The target is a type II toxin-antitoxin system RelE/ParE family toxin from Bacillota.

Target sequence: MMDTFSVVFYETLSGDKPAKVFLNELSDKQRAKTIRDLKILELYGNRLREPQSKYLEEGIYELRTKQGSNISSILYFFFVGKCIVLTNGFVKKSMKTPKDAITLAVKYKKDYIERYR

Starting minibinder sequence: NETVKLLESLIGKISFKEFVKLAIEFKKQGKISAADYFLVVWKYLSKPTKKTLMKYAMARLRAWENGEDDDFDIDDFDDLLLEFLNQ

Predicted complex (target, then binder):
Amino acid sequence: MMDTFSVVFYETLSGDKPAKVFLNELSDKQRAKTIRDLKILELYGNRLREPQSKYLEEGIYELRTKQGSNISSILYFFFVGKCIVLTNGFVKKSMKTPKDAITLAVKYKKDYIERYR
Amino acid sequence: NETVKLLESLIGKISFKEFVKLAIEFKKQGKISAADYFLVVWKYLSKPTKKTLMKYAMARLRAWENGEDDDFDIDDFDDLLLEFLNQ
Repeated sequence: MMDTFSVVFYETLSGDKPAKVFLNELSDKQRAKTIRDLKILELYGNRLREPQSKYLEEGIYELRTKQGSNISSILYFFFVGKCIVLTNGFVKKSMKTPKDAITLAVKYKKDYIERYR
Repeated sequence: NETVKLLESLIGKISFKEFVKLAIEFKKQGKISAADYFLVVWKYLSKPTKKTLMKYAMARLRAWENGEDDDFDIDDFDDLLLEFLNQ
């Protein structure tokens, strides 16, 4: 039997969910494709590979969804209990991932782990 | 969304196949977004059906990995889903 992962949105102390806000800002077509890929991530978990999922640093992974010349990217990390926590998202034109986005995801990961030890 | 609430109110009152056909029609009419359509249908799919559909979706993503264009559309999912429900 295949054990699925739970996908959740990281929530800041103020109640914001940065990855959810990002999803809501996408075009309808890009958002639908990204949600499809989030469901694939839920089923595959740590078995998802390049080009859809790329390990970055400090336990941060990138889920990539291509729509035309744009790539919708959501950063995430694995947590205990088969949990995948979505930290933030961005749109890019190339496979290059902005350093600022990675730094923010690491900050959110550290905050999450501290709150849910 | 009022259209999603209307669709959800029909669960148990019409067949799931009829529910999916109606959801597709509302999407085509622009009354719900493609994302909301996907989410509301996904919410009521059985776990075995979810796994089967995602297996087909993953095959399309492997085509992208091999350098083919990813032309997979959410509407292609409509046809696959309806075909599965007719079995």

All structures and binding effects described here are computed rather than measured, and may be mistaken.

## Mutant F38W

F38W enlarges a phenylalanine in binder helix 3 that rests against target I35, R36 and K39. The substitution is predicted to impair binding, and the starting design remains the parent. The mutant cannot be placed reliably on the target, so its contacts are unknown. The indole may be too bulky for the space that the phenyl ring occupies.

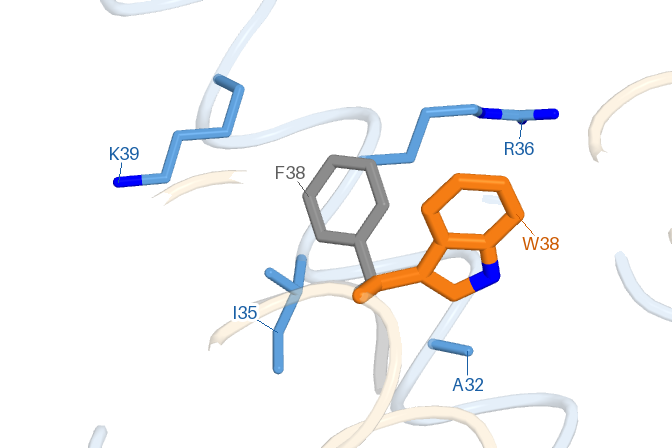
F38W laid onto the parent's pose near target A32, I35, R36 and K39, with the old side chain gray, the new one orange and target residues blue. Dashes in these pictures mark polar contacts in a single prediction; the text follows the consensus of the predictions, so the two can differ.

## Mutant A34D

A34D puts an acid in helix 3, where the alanine makes a backbone hydrogen bond to target D28. Predicted binding is essentially unchanged, and the substitution is not kept. The aspartate retains the bond and lies against D28, so the added contact may offset the repulsion between the two carboxylates.

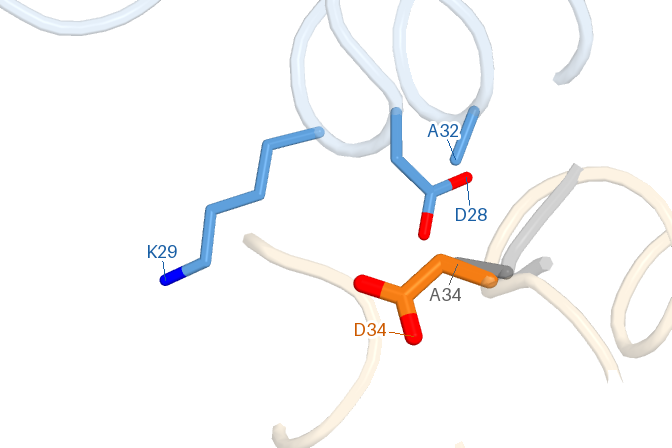
A34D with target D28, K29 and A32.

## Mutant D73K

D73K reverses the charge of a binder loop residue that forms a salt bridge with target K29. It is expected to reduce affinity sharply and is discarded. No dependable pose emerges, but a lysine facing K29 would plausibly turn attraction into repulsion.

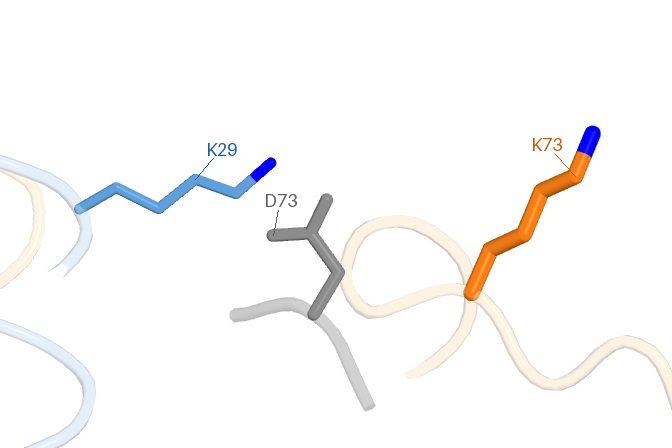
D73K laid onto the parent's pose, with target K29.

## Mutant F72I

F72I replaces a loop phenylalanine that leans on target R36 and makes a backbone hydrogen bond to target K33. The mutant scores level with the parent, which is retained. I72 has no persistent contact with the target, while binder K51 gains one with target L43. The phenylalanine's contacts appear dispensable or easily compensated.

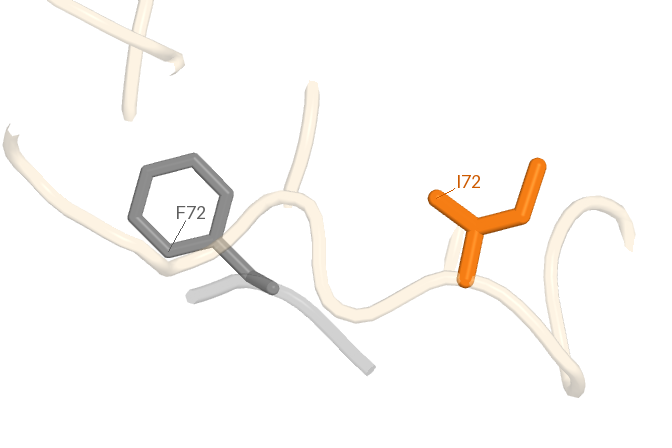
F72I with the parent laid onto the mutant's pose and no target residue near enough to draw.

## Mutant K51F

K51F places an aromatic ring in helix 4, where the lysine contacts target M2. The substitution is predicted to improve binding, and this mutant becomes the parent. F51 keeps the contact with M2 and also reaches target T4, L43 and Y44. Covering this largely nonpolar patch probably outweighs the loss of the backbone hydrogen bond between binder F72 and target K33.

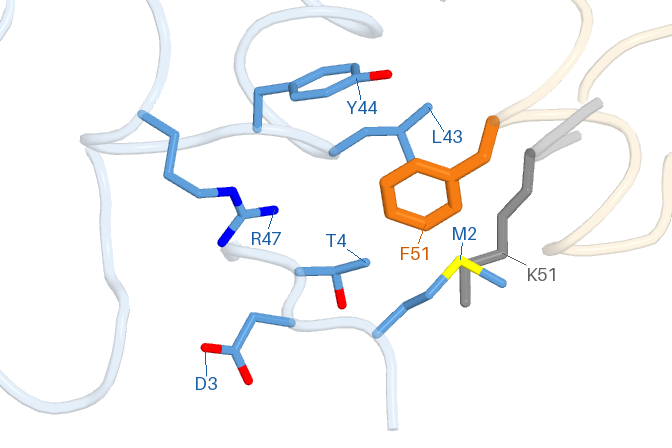
K51F with target M2, D3, T4, L43, Y44 and R47.

## Mutant D70K

D70K changes a loop aspartate that, in the K51F parent, pairs with target K33. The mutant scores far below the parent and is dropped. K70 finds no lasting partner, and binder M54, M58 and W64 lose contact with target R36, L48 and K66, respectively. Binder D75 takes up a salt bridge with K33, and binder K47 hydrogen-bonds to the backbone of target M2. These gains apparently cannot make up for the lost packing and a positive charge near a basic stretch of the target.

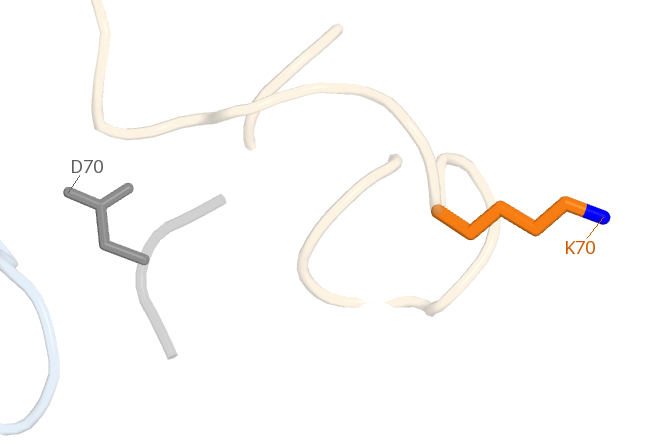
D70K with the parent laid onto the mutant's pose and no target residue within drawing range.

## Mutant P48L

P48L replaces a proline early in helix 4 that has no consistent contact with the target. The change is expected to hurt binding and is not adopted. The leucine also makes no consistent contact, so the interface does not explain the result. Proline may help set the local backbone shape.

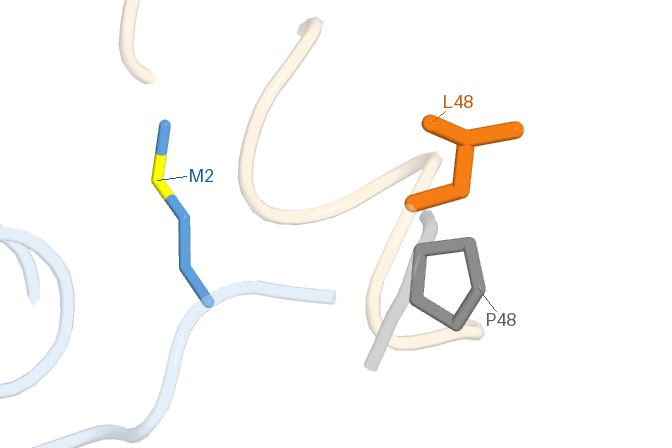
P48L with target M2.

## Mutant E68T

E68T removes the charge from a loop residue that only grazes target K66. Expected affinity stays about the same, and the parent stands. The threonine does not engage the target, suggesting that the glutamate's marginal contact contributes little.

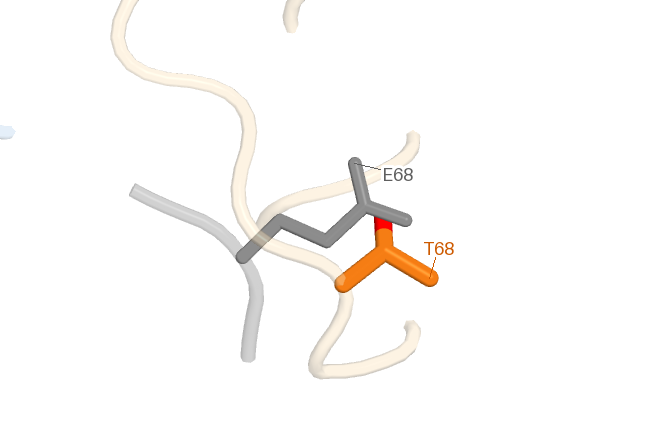
E68T, with no target residue close enough to show.

## Mutant K55Y

K55Y introduces an aromatic side chain at a helix 4 position in light contact with target Y44. It is predicted to have little effect on binding and is not carried forward. The tyrosine likewise only brushes Y44, and binder M58 loses contact with target L48. A ring probably offers little where it covers so little of the target.

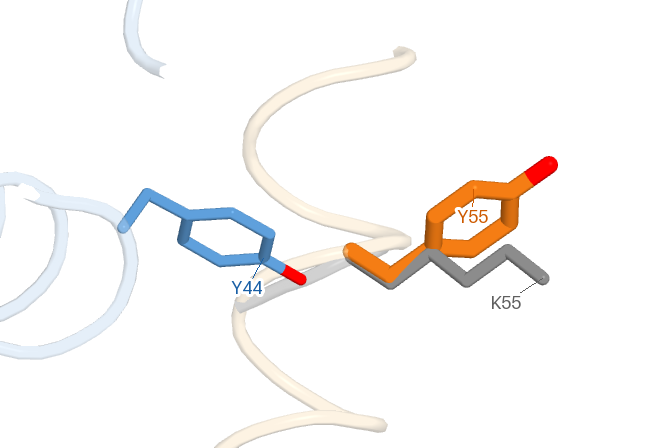
K55Y with target Y44.

## Mutant F38M

F38M exchanges the helix 3 ring that lies on target I35, R36 and K39 for a flexible thioether chain. The substitution is predicted to impair binding severely and is rejected. The mutant's position on the target is uncertain. Taken with F38W, the result suggests that this site depends on the size and shape of phenylalanine as well as its hydrophobicity.

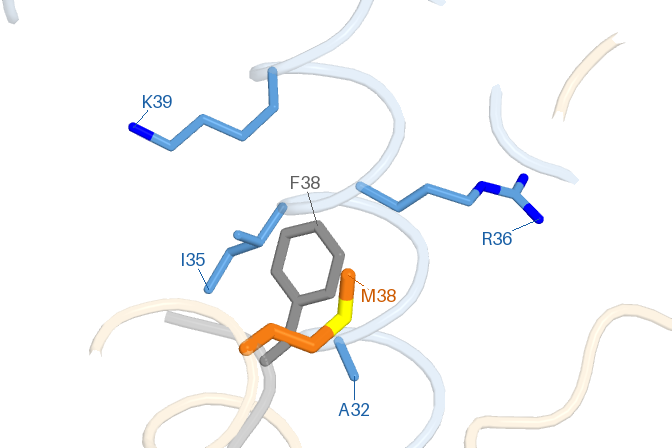
F38M with target A32, I35, R36 and K39.

## Mutant L61D

L61D puts a carboxylate in helix 4, where the parent's leucine sits against target R36. It is expected to enhance affinity greatly, and K51F/L61D becomes the parent. D61 forms a salt bridge with R36, although it also lies near the like charge of target D37. The backbone hydrogen bond of binder F72 moves from target R36 to K33, and binder M58 loses contact with target L48. The likely source of the gain is that aspartate complements the arginine's charge, which leucine cannot do.

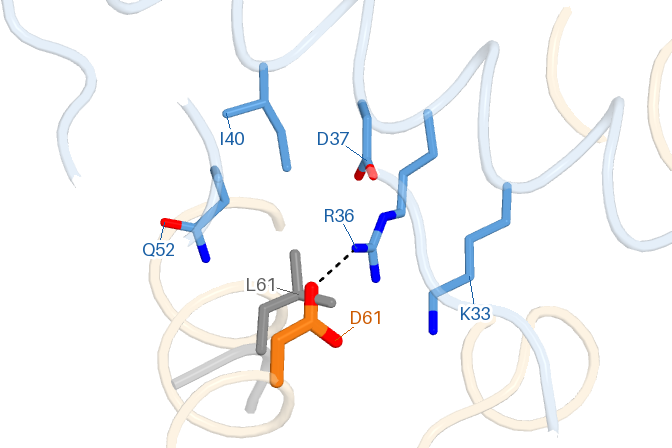
L61D with target K33, R36, D37, I40 and Q52.

## Mutant K47L

K47L replaces a helix 4 lysine that skims target M2 and T4. The mutant scores on a par with the new parent and is set aside. The leucine fits more closely against both residues, but this contact near the target's N-terminus may be too peripheral to matter.

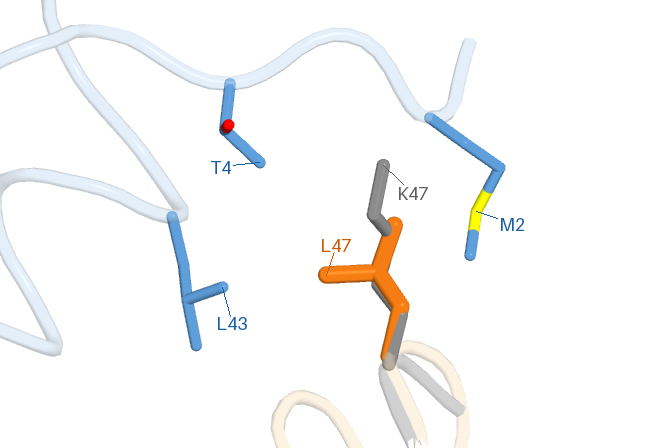
K47L with target M2, T4 and L43.

## Mutant K50R

K50R swaps one basic residue for another at a helix 4 position that contacts target L43. No appreciable change in binding is predicted, and the lysine stays. Arginine keeps the same contact, probably because either side chain can offer its aliphatic stem to the leucine.

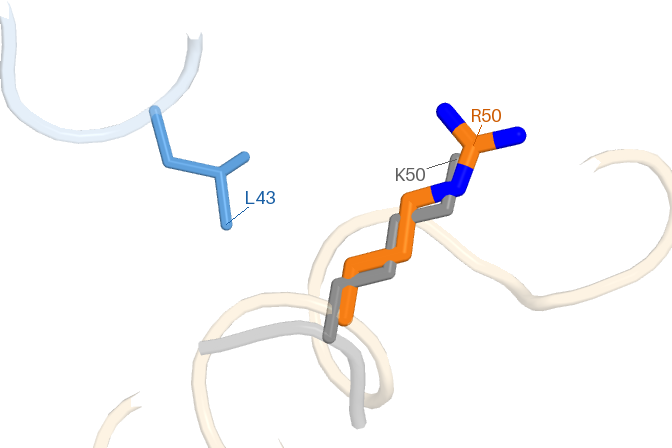
K50R with target L43.

## Mutant F38I

F38I substitutes a β-branched side chain for the helix 3 ring spanning target I35, R36 and K39. It is expected to reduce affinity, so phenylalanine is retained. I38 makes only glancing contact with target A32, I35 and R36, and binder A35 loses its backbone hydrogen bond to target D28. Isoleucine seems too short to cover the same surface, again pointing to a requirement for shape.

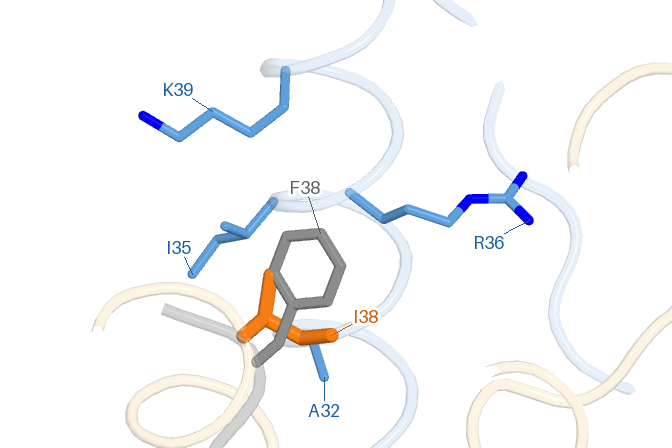
F38I with target A32, I35, R36 and K39.

## Mutant E65N

E65N shortens and neutralizes a helix 4 residue that rests on target P51. The change is expected neither to help nor to hurt, and is not kept. The asparagine scarcely reaches P51, while binder P48 and I74 gain contacts with target M1 and R36, respectively. Close contact with P51 appears either minor or replaceable.

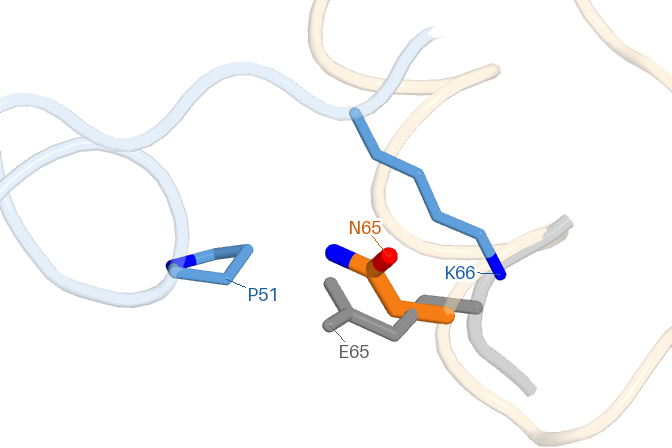
E65N with target P51 and K66.

## Mutant D71N

D71N converts a loop aspartate with no regular target partner into its amide. The mutant scores about the same as the parent, which remains in place. N71 is also unengaged, though binder I74 picks up contacts with target K33 and R36. The charge at this loop position seems to matter little.

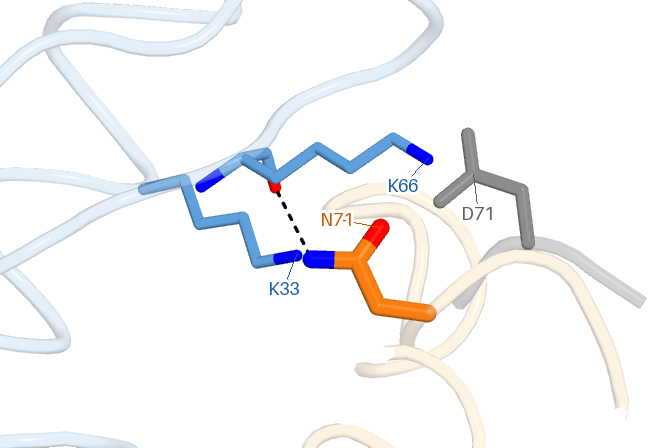
D71N with the parent laid onto the mutant's pose, showing target K33 and K66.

## Mutant D73S

D73S replaces the loop aspartate that pairs with target K29 by a small neutral residue. Predicted affinity holds roughly steady, and the parent is unchanged. The serine gives up the salt bridge and only lightly touches target Q67. Binder D75 also pairs with K29 in this parent and may cover the loss. The contrast with D73K suggests that a positive charge here costs more than a missing acid, although the two mutants have different parents.

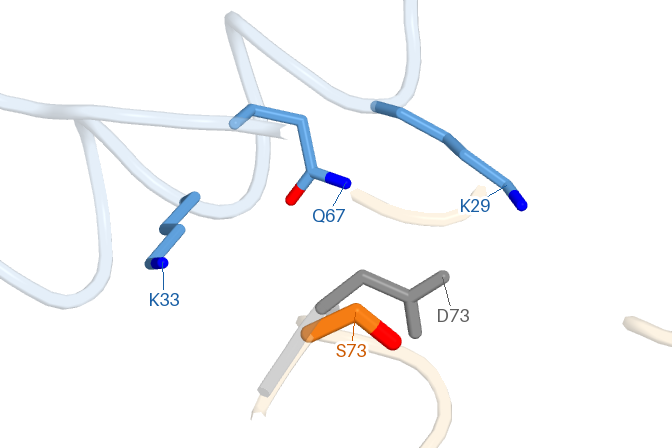
D73S with target K29, K33 and Q67.

## Mutant F72R

F72R puts a basic residue at the loop position that makes a backbone hydrogen bond to target K33. Binding is predicted to remain much the same, and the substitution is not adopted. R72 makes no sustained contact, binder I74 leaves target A32, and the salt bridge between binder D75 and target K29 is lost. The contacts do not explain why these losses are tolerated, but the result agrees with F72I in suggesting a permissive position.

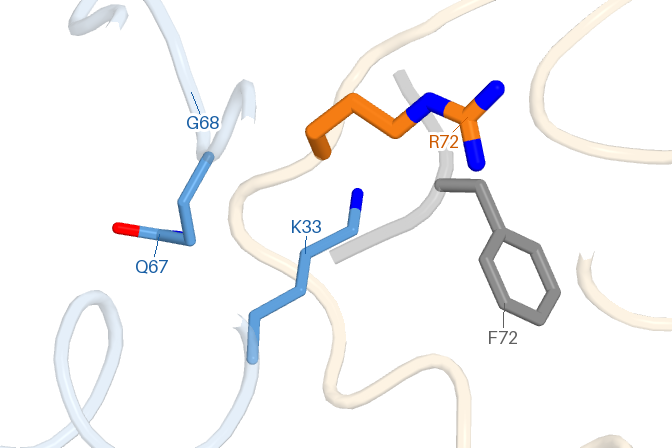
F72R with the parent laid onto the mutant's pose, showing target K33, Q67 and G68.

## Final design and target preferences

The best design is K51F/L61D, which scores far above the starting design and has a confidently predicted interface.

Final sequence: NETVKLLESLIGKISFKEFVKLAIEFKKQGKISAADYFLVVWKYLSKPTKFTLMKYAMARDRAWENGEDDDFDIDDFDDLLLEFLNQ

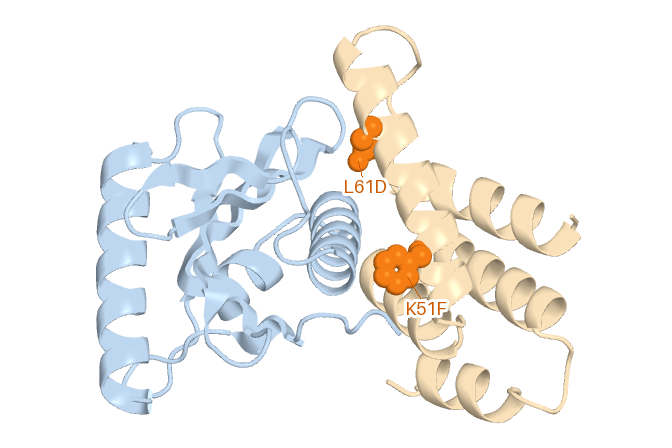
The final complex, with the target pale blue, the binder pale orange and the side chains introduced by K51F/L61D as orange spheres.

The predictions favor a binder that covers the target's helical surface from A32 to Y44 with nonpolar side chains from helices 3 and 4. Binder position 38 is best served by phenylalanine, which lies across target I35, R36 and K39 and is preferred to tryptophan, methionine and isoleucine. At position 51, phenylalanine suits the patch of target T4, L43 and Y44 better than lysine does. Binder L39, W42, M54 and M58 complete this modelled surface, and W64 meets target K66, though none of these is tested by substitution. Binder A34 and A35 add backbone hydrogen bonds to target D28.

The predictions also favor acidic residues opposite the target's basic K29, K33 and R36, most clearly an aspartate at binder position 61 to pair with R36. Binder D73 and D75 both engage K29, and either salt bridge can apparently be spared. The changes to avoid are lysine at binder position 70 or 73, replacement of F38, and leucine in place of P48. The substitutions tried at binder positions 34, 47, 50, 55, 65, 68, 71 and 72 are tolerated but bring no predicted gain.